Researcher: The target is a bacterial HTH arsR-type domain-containing protein: MPPRTYHHPDTDEIAIPRVLFALSEPLRLNMVRMLAEQGETDSIDLGPELPRSTLTHHTSLLRESGVVFVRAEGRKCMIRLREDDLEARFPGLLGTVLTGYESAADDRGEADA

The starting binder is an antibody Fv: VH: QVQLQQSGPRLVRPSQTLSLTCAISGDSIDIPLYAWSWIRQSPSRGLEWLGRTSPTDSGRNDYAVSVKSRITVNPDTSRNQFTLQLNSVTPEDTALYYCARIRFSVNVIDIWGQGTLVTVSS VL: QSALTQPASVSGSPGQSITISCTGTSSDIGGNNMVSWYQQHPDKAPKVLLYEVSTRPSGVSSRFSGSKSGNTASLTISGLQAEDQADYHCSSEDSSKRFVFGGGTKLTVL

A model of the two together, with the target as the first chain:
Amino acid sequence: MPPRTYHHPDTDEIAIPRVLFALSEPLRLNMVRMLAEQGETDSIDLGPELPRSTLTHHTSLLRESGVVFVRAEGRKCMIRLREDDLEARFPGLLGTVLTGYESAADDRGEADA
Amino acid sequence: QVQLQQSGPRLVRPSQTLSLTCAISGDSIDIPLYAWSWIRQSPSRGLEWLGRTSPTDSGRNDYAVSVKSRITVNPDTSRNQFTLQLNSVTPEDTALYYCARIRFSVNVIDIWGQGTLVTVSS
Amino acid sequence: QSALTQPASVSGSPGQSITISCTGTSSDIGGNNMVSWYQQHPDKAPKVLLYEVSTRPSGVSSRFSGSKSGNTASLTISGLQAEDQADYHCSSEDSSKRFVFGGGTKLTVL
């Protein structure tokens, strides 16, 4: 059951070690890539094959770091990127990370090789 | 700071191809957050979106129905620029042309070029 | 194609609030929240004021606010100032994620 309210860090509280940790996991990087493509998305669509507790763990790490914003919409948990806030704090960071993710040989190497 | 700088001819004859270039500084064209677009503006039709391109996801490429048969928008990642080619122009294609950056996830134009007034006449 | 309908002009006095409407269809404004507003001063490129109906980018005054109901989106400018005199354009996306624009509204500050 999702919580009735979600805590998010204010933009000036977003810290680089928390952001880097949130983005360190390939599963969370793929969630971020999906959000960059689709915009605001129901959390269950970000990880439809994941157990609910695992999905909540990863989306909470993204939320607590300030990478995403989470809101309740009825029984749904809607998630979007905090693009403006991340750009204000760390200009160019999100774009560089996603460019690296899509071109990284080790991510493609696991899939292609 | 990201800037878009346009170049290209200001006078084009009817039936020819209108070609414009947009050079991007401050960011790479291949950042997956963005798509790149051309928009034009005329007194009679206001703002018209013409098309967009994404070098990292060709599924994002699309053109306005009104120009789809005549238009190409191509990225050039090696030069960090993208181009507009509009074939078989008529005087009705006279307009102020803008290149633009789109934040794809929310479909908003967040950076505009300076604009290039292109006149199509004999 | 489905053009969005805006009033051709609106006017107001300094300090007043004004609202500019943008009416589309269930295929665009009524079908999604990808509504944006752009301000354009004479001889300048447009500049984004709002996106996703009501979200202000960094640096845009809180005097600009947005809403939508059904097939109509609205831009409200409170505390009208002389510098607000400009053209205002709404945009939405159609069911194919293509941009559609309104015809633009000329705001005159008296």
């Amino acid at each position: 059951m999702p919580p009735r309210t979600y805590h998010h860090p204010d933009t000036d509280e977003i810290a680089i070690p928390r952001v880097l940790f949130a983005l360190s996991e390939p599963l969370r990087l793929n969630m971020v890539r999906m959000l960059a493509e689709q915009g605001e998305t129901d959390s269950i669509d970000l990880g439809p094959e994941l157990p609910r507790s695992t999905l909540t763990h990863h989306t909470s790490l993204l939320r607590e770091s300030g990478v995403v914003f989470v809101r309740a919409e009825g029984r749904k948990c809607m998630i979007r990127l905090r693009e403006d806030d991340l750009e204000a704090r760390f200009p160019g960071l999100l774009g560089t990370v996603l460019t690296g993710y899509e071109s990284a040989a080790d991510d493609r190497g696991e899939a292609d090789a | 700071q990201v800037q878009l700088q346009q170049s290209g001819p200001r006078l084009v004859r009817p039936s020819q191809t209108l070609s414009l270039t947009c050079a991007i500084s401050g960011d790479s064209i291949d950042i997956p957050l963005y798509a790149w677009s051309w928009i034009r503006q005329s007194p009679s039709r206001g703002l018209e979106w013409l098309g967009r391109t994404s070098p990292t996801d060709s599924g994002r490429n699309d053109y306005a129905v009104s120009v789809k048969s005549r238009i190409t928008v191509n990225p050039d990642t090696s030069r960090n620029q993208f181009t507009l080619q509009l074939n078989s122009v008529t005087p009705e294609d006279t307009a102020l042309y803008y290149c633009a950056r789109i934040r794809f996830s929310v479909n908003v134009i967040d950076i505009w070029g300076q604009g290039t007034l292109v006149t199509v006449s004999s | 194609q489905s053009a969005l309908t805006q009033p051709a002009s609106v006017s107001g006095s300094p300090g007043q609030s004004i609202t500019i409407s943008c009416t589309g269809t269930s295929s665009d404004i009524g079908g999604n929240n990808m509504v944006s507003w752009y301000q354009q001063h004479p001889d300048k490129a447009p500049k984004v004021l709002l996106y996703e109906v009501s979200t202000r980018p960094s640096g845009v005054s809180s005097r600009f606010s947005g809403s939508k109901s059904g097939n109509t989106a609205s831009l409200t400018i409170s505390g009208l100032q002389a510098e607000d005199q400009a053209d205002y354009h709404c945009s939405s996306e159609d069911s194919s994620k293509r941009f559609v624009f309104g015809g633009g509204t000329k705001l005159t500050v008296l």

How does it sit?

Modeller: All structures and binding effects here are computed, not measured. H: and L: mark the antibody's heavy and light chains, each numbered sequentially, and target residues have no prefix.

In CDR-H1, H:I31, H:P32 and H:L33 lie along the helical surface from L94 to E102. In CDR-H3, H:R103 forms salt bridges with E83 and D84, and H:S105 hydrogen-bonds to E83. Framework residue L:Y51 hydrogen-bonds to D84. E37 pairs with H:R60, touches H:F104 and lies near H:D57.

Researcher: Each trial is compared with the parent, the best design so far. What does H:R103K/L:Y51F do?

Modeller: Predicted binding is reduced. Lysine keeps the charge facing E83 and D84 but lacks arginine's broad guanidinium group, and phenylalanine lacks the hydroxyl that bonds to D84. The variant cannot be placed reliably, so its contacts are unknown and either replacement could be responsible.

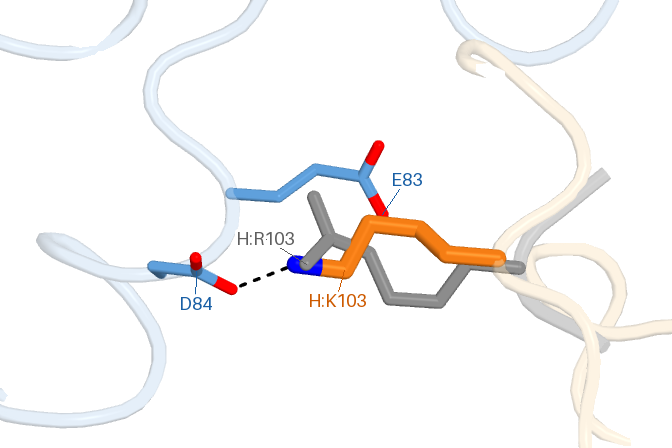
H:R103K beside target E83 and D84, with the old side chain gray, the new one orange and target residues blue. Only one of the repeated predictions is pictured each time, with dashes for its possible hydrogen bonds; the text counts only contacts that most of the models share.

Researcher: And H:D30S, in CDR-H1?

Modeller: Predicted binding is essentially unchanged, so the parent stays. Both side chains only graze T99. The contact of H:F104 with E37 and the bond from H:S105 to E83 drop out, with no evident net cost.

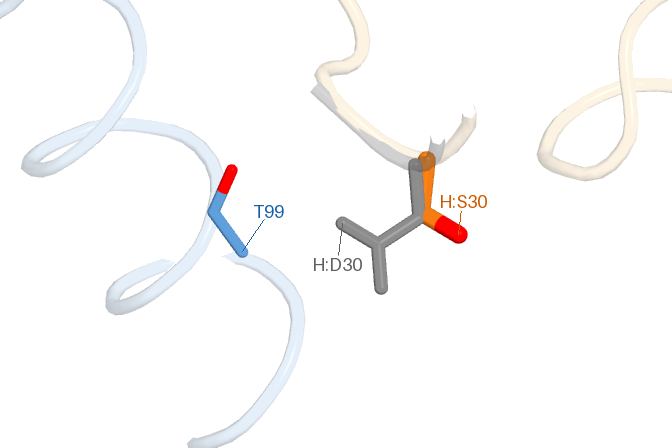
H:D30S beside target T99.

Researcher: What about H:P32S?

Modeller: It is predicted to weaken binding. Proline rests against L98, T99 and E102, whereas the serine variant has no dependable pose. A small, polar, more flexible residue probably gives up both the ring's packing and its restraint on the loop.

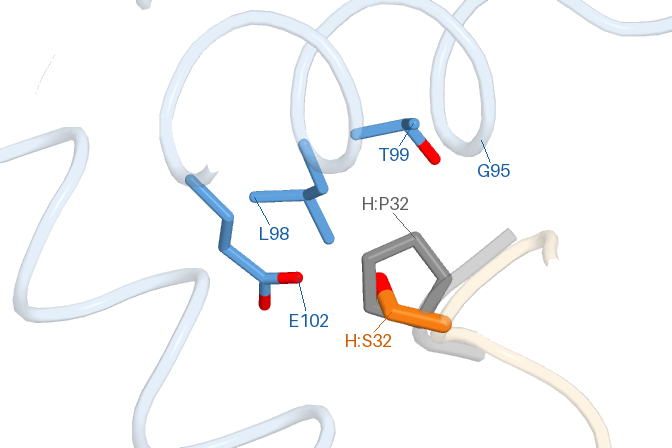
H:P32S with target G95, L98, T99 and E102.

Researcher: What happens with H:D57R, in CDR-H2?

Modeller: Predicted binding is greatly improved, and this becomes the parent. Aspartate holds a negative charge near E37. Arginine instead makes a salt bridge with E102 and a backbone-mediated hydrogen bond with E37. Trading repulsion for attraction plausibly outweighs its new proximity to the positive R33. H:L33 also gains contact with G95, and the backbones of H:S105 and A36 form a hydrogen bond.

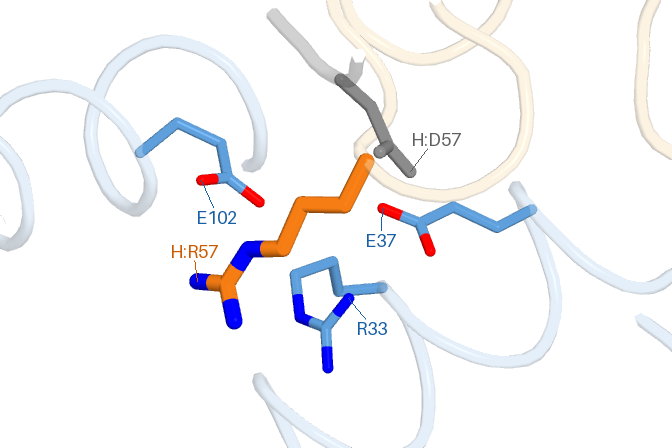
H:D57R with target R33, E37 and E102, the old binder superimposed on the new pose.

Researcher: How does H:D30N/L:Y51R fare?

Modeller: It is predicted to bind more tightly, and both replacements carry forward. Asparagine skims T99 just as aspartate does, while L:R51 turns the hydrogen bond with D84 into a salt bridge. H:L33 loses contact with L98. The charge pairing is a plausible cause, but this trial cannot separate the two replacements.

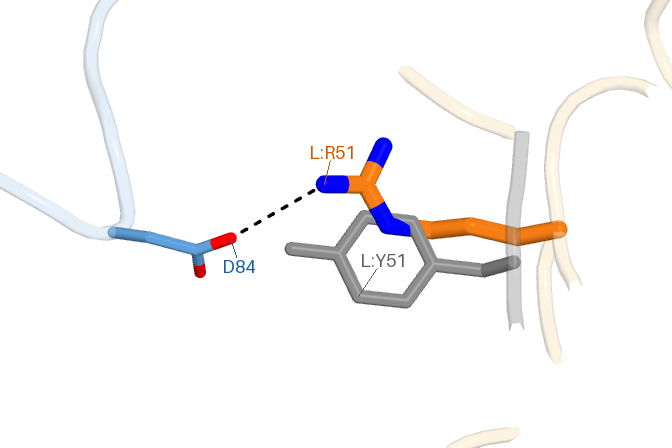
L:Y51R beside target D84.

Researcher: And H:T56R/H:R103N?

Modeller: The predicted effect is strongly negative. In the parent, H:T56 of CDR-H2 touches and hydrogen-bonds to E37, and H:R103 pairs with E83 and D84. The variant has no trustworthy pose. Short, neutral asparagine cannot make those salt bridges, though the bulk of H:R56 may also matter.

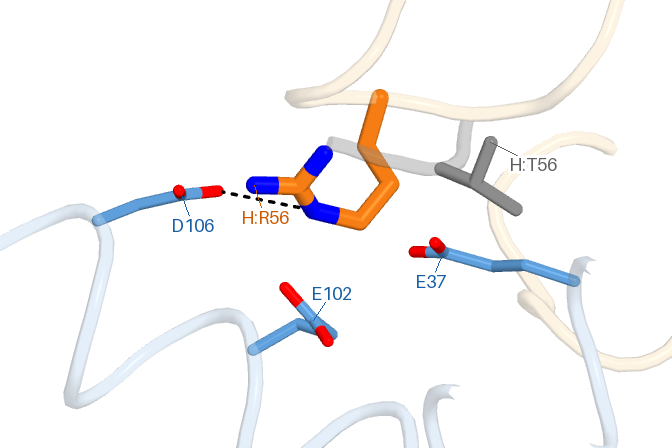
H:T56R with target E37, E102 and D106.

Researcher: What does L:M34Y do in CDR-L1?

Modeller: It leaves predicted binding about the same and is not kept. Methionine has no consistent target contact, and tyrosine only brushes Q38, G39 and E40, apparently too lightly to matter.

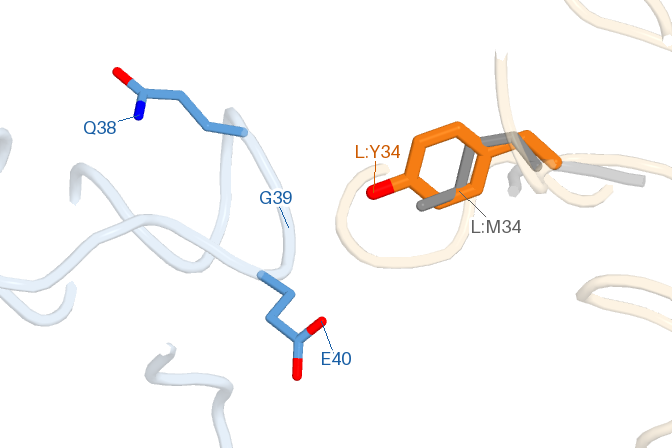
L:M34Y with target Q38, G39 and E40.

Researcher: How about H:P32H?

Modeller: By the model, this variant is less likely to bind. Histidine retains the contacts with L98, T99 and E102 and adds a backbone-mediated hydrogen bond with T99, so the contacts do not explain the loss. Proline's shape or rigidity may be what counts.

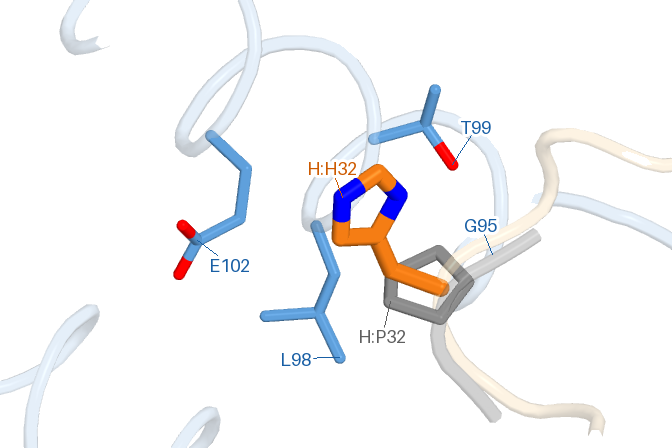
H:P32H with target G95, L98, T99 and E102.

Researcher: What follows from H:S105N?

Modeller: Predicted binding is reduced. Asparagine still touches A36 and hydrogen-bonds to E83, but the backbone bond with A36 disappears. H:R103 also stops packing against E83, although H:L33 regains L98. Serine's small size may let CDR-H3 approach more closely.

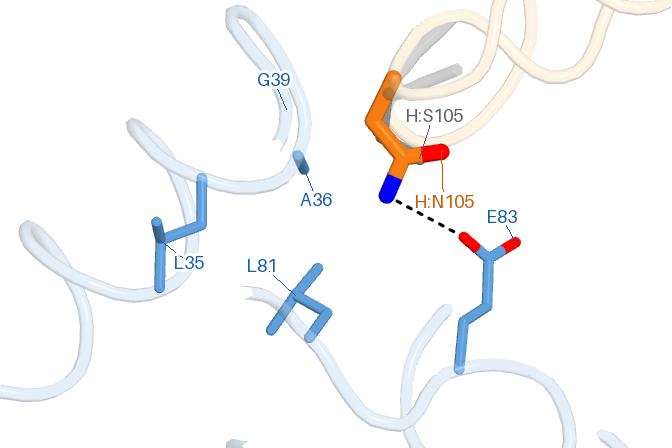
H:S105N with target L35, A36, G39, L81 and E83.

Researcher: And H:R57Q/H:S105L?

Modeller: The pair is predicted to bind far more weakly, and no reliable pose emerges. Glutamine lacks the charge that pairs with E102. Leucine has no hydroxyl to offer E83 and may crowd A36. How the loss divides between them is unknown.

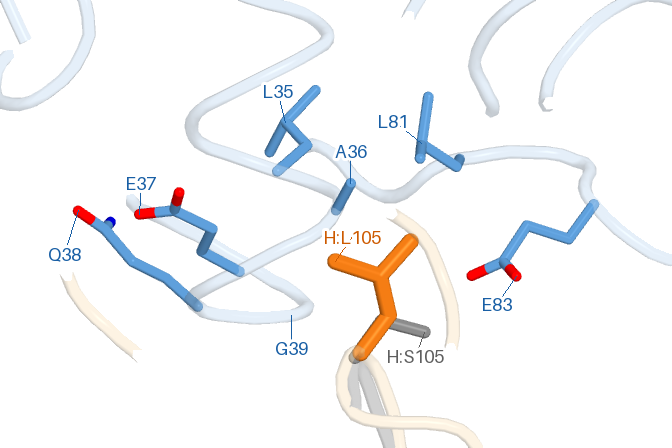
H:S105L with target residues including A36, E37 and E83, the variant superimposed on the parent's pose.

Researcher: What about H:R57N/H:R103K?

Modeller: The predicted effect is negative. H:N57 makes no lasting target contact, giving up the E102 salt bridge along with the proximity to R33. H:K103 still lies against E83 but pairs only with D84, and H:L33 regains L98. Both replacements remove a charge pairing, so either may contribute.

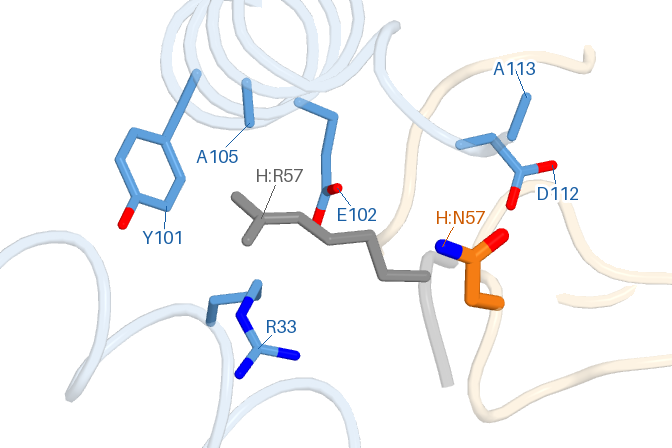
H:R57N with target R33, Y101, E102, A105, D112 and A113.

Researcher: How does H:L33F/H:R103N fare?

Modeller: Predicted binding is sharply reduced. The parent's H:L33 nestles against L94 and G95, where a rigid ring might fit poorly, and asparagine removes a charge facing E83 and D84. With no credible pose for the variant, both explanations remain inferences.

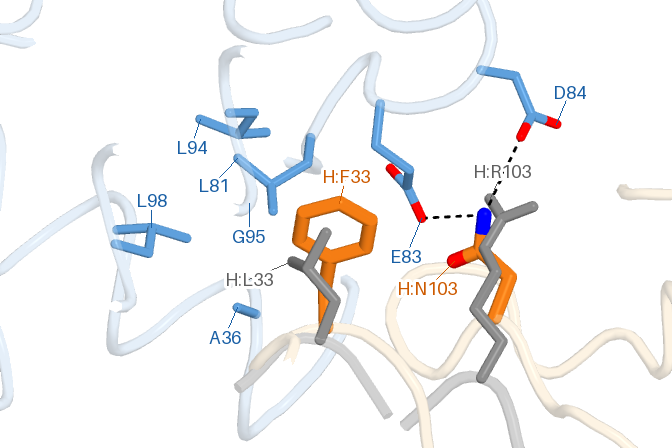
H:L33F/H:R103N with target residues including E83, D84, L94 and G95.

Researcher: What does H:P32K do?

Modeller: It is predicted to weaken binding greatly. Like histidine, lysine keeps proline's contacts with L98, T99 and E102 and adds a backbone-mediated bond with T99, which leaves the loss unexplained. Since serine, histidine and lysine all fall short, proline's compact ring and constrained backbone seem to suit this spot.

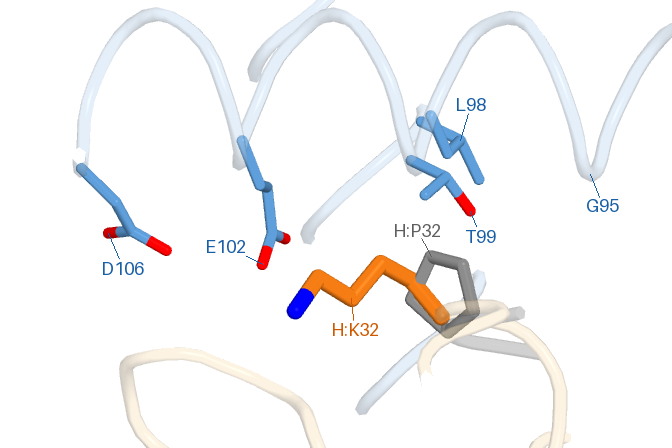
H:P32K with target G95, L98, T99, E102 and D106.

Researcher: And H:R103L?

Modeller: The model makes this variant far less likely to bind and cannot place it with confidence. Leucine offers hydrophobic bulk but no salt bridge to E83 or D84. This trial isolates the position and suggests that losing the arginine could also account for much of the drop in the H:R103N pairs.

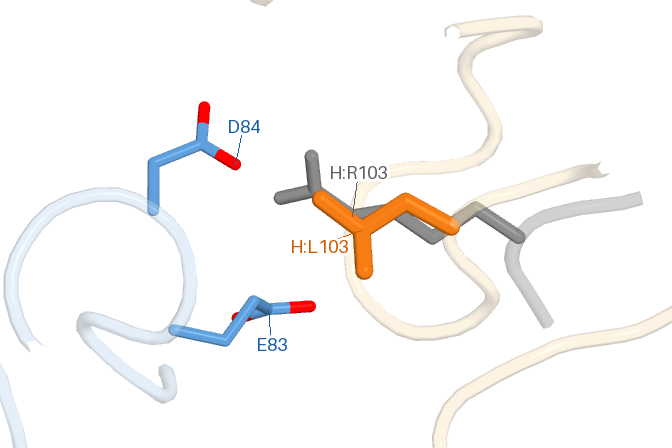
H:R103L beside target E83 and D84.

Researcher: What happens with H:I31Q?

Modeller: It is predicted to bind more weakly. Isoleucine only grazes G95 and T99, and glutamine sits more firmly against G95, so closer contact is no guarantee of a gain. H:S58 loses a hydrogen bond to E37, but the contacts give no clear cause.

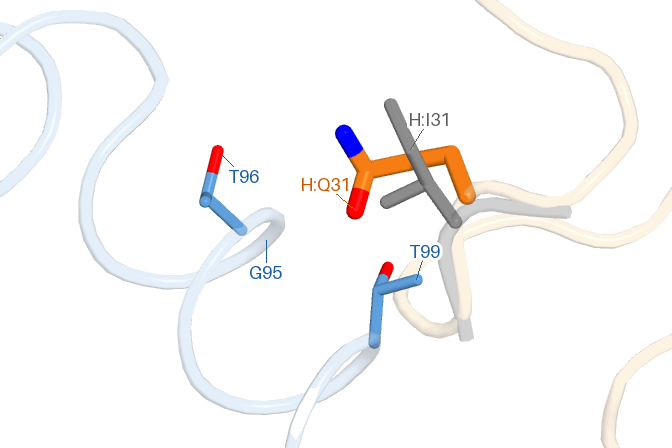
H:I31Q with target G95, T96 and T99.

Researcher: How about H:F104K, in CDR-H3?

Modeller: Predicted binding is improved, and the replacement is kept. In the parent, phenylalanine only brushes A36 and E37. Lysine lies against E37 and forms a salt bridge with it, probably a better match for an acidic site. The bond from H:S58 to E37 is lost here too, so it appears dispensable.

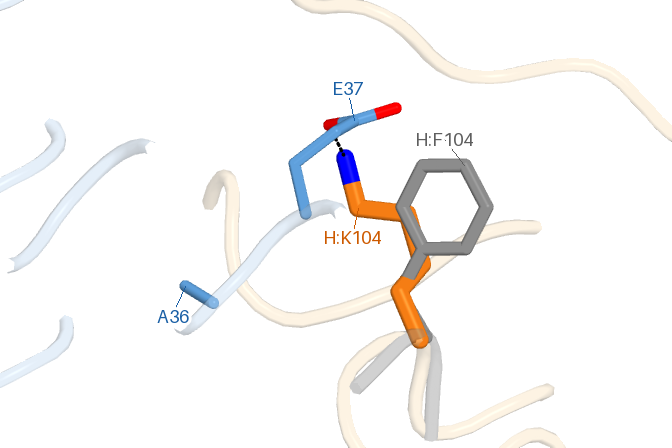
H:F104K beside target A36 and E37.

Researcher: Which design ranks highest overall?

Modeller: The one carrying H:D30N/H:D57R/H:F104K/L:Y51R. It is predicted to bind much more tightly than the start, with a confidently modelled interface: VH: QVQLQQSGPRLVRPSQTLSLTCAISGDSINIPLYAWSWIRQSPSRGLEWLGRTSPTRSGRNDYAVSVKSRITVNPDTSRNQFTLQLNSVTPEDTALYYCARIRKSVNVIDIWGQGTLVTVSS VL: QSALTQPASVSGSPGQSITISCTGTSSDIGGNNMVSWYQQHPDKAPKVLLREVSTRPSGVSSRFSGSKSGNTASLTISGLQAEDQADYHCSSEDSSKRFVFGGGTKLTVL

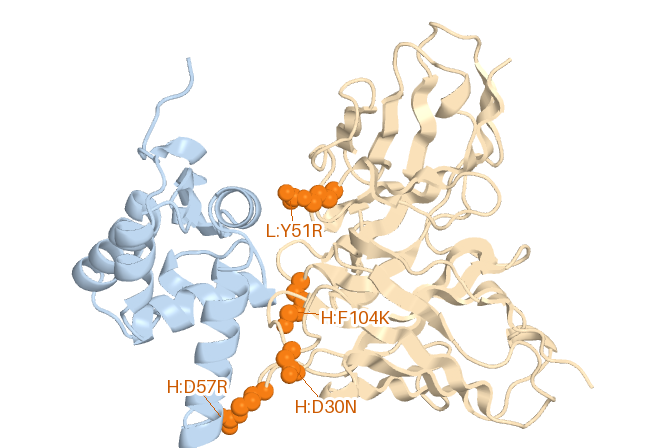
The final complex, with the target pale blue, the binder pale orange and side chains that differ from the start as orange spheres.

Researcher: What does this target want from a binder?

Modeller: The predictions favor long, positive side chains facing its acidic residues. H:R103 pairs with E83 and D84, L:R51 with D84, and H:K104 with E37. H:R57 pairs with D106 and touches A111 in the final complex, rather than pairing with E102, so its exact partner is less certain. Beside it, H:T56 meets E102 and H:S58 hydrogen-bonds to R33.

They also favor a snug fit elsewhere: proline at H:32 against L98, T99 and E102, isoleucine over glutamine at H:31, and a small serine at H:105, bonded to E83 and the backbone of A36. H:L33 covers L94 and G95, though no trial tests it alone. H:30 and L:34 appear tolerant of the replacements tried.

By these predictions, avoid an acid at H:57, a neutral residue at H:103 and extra bulk at H:105. Positive charge is not favored everywhere: lysine in place of H:P32 sharply reduces predicted binding even with E102 beside it.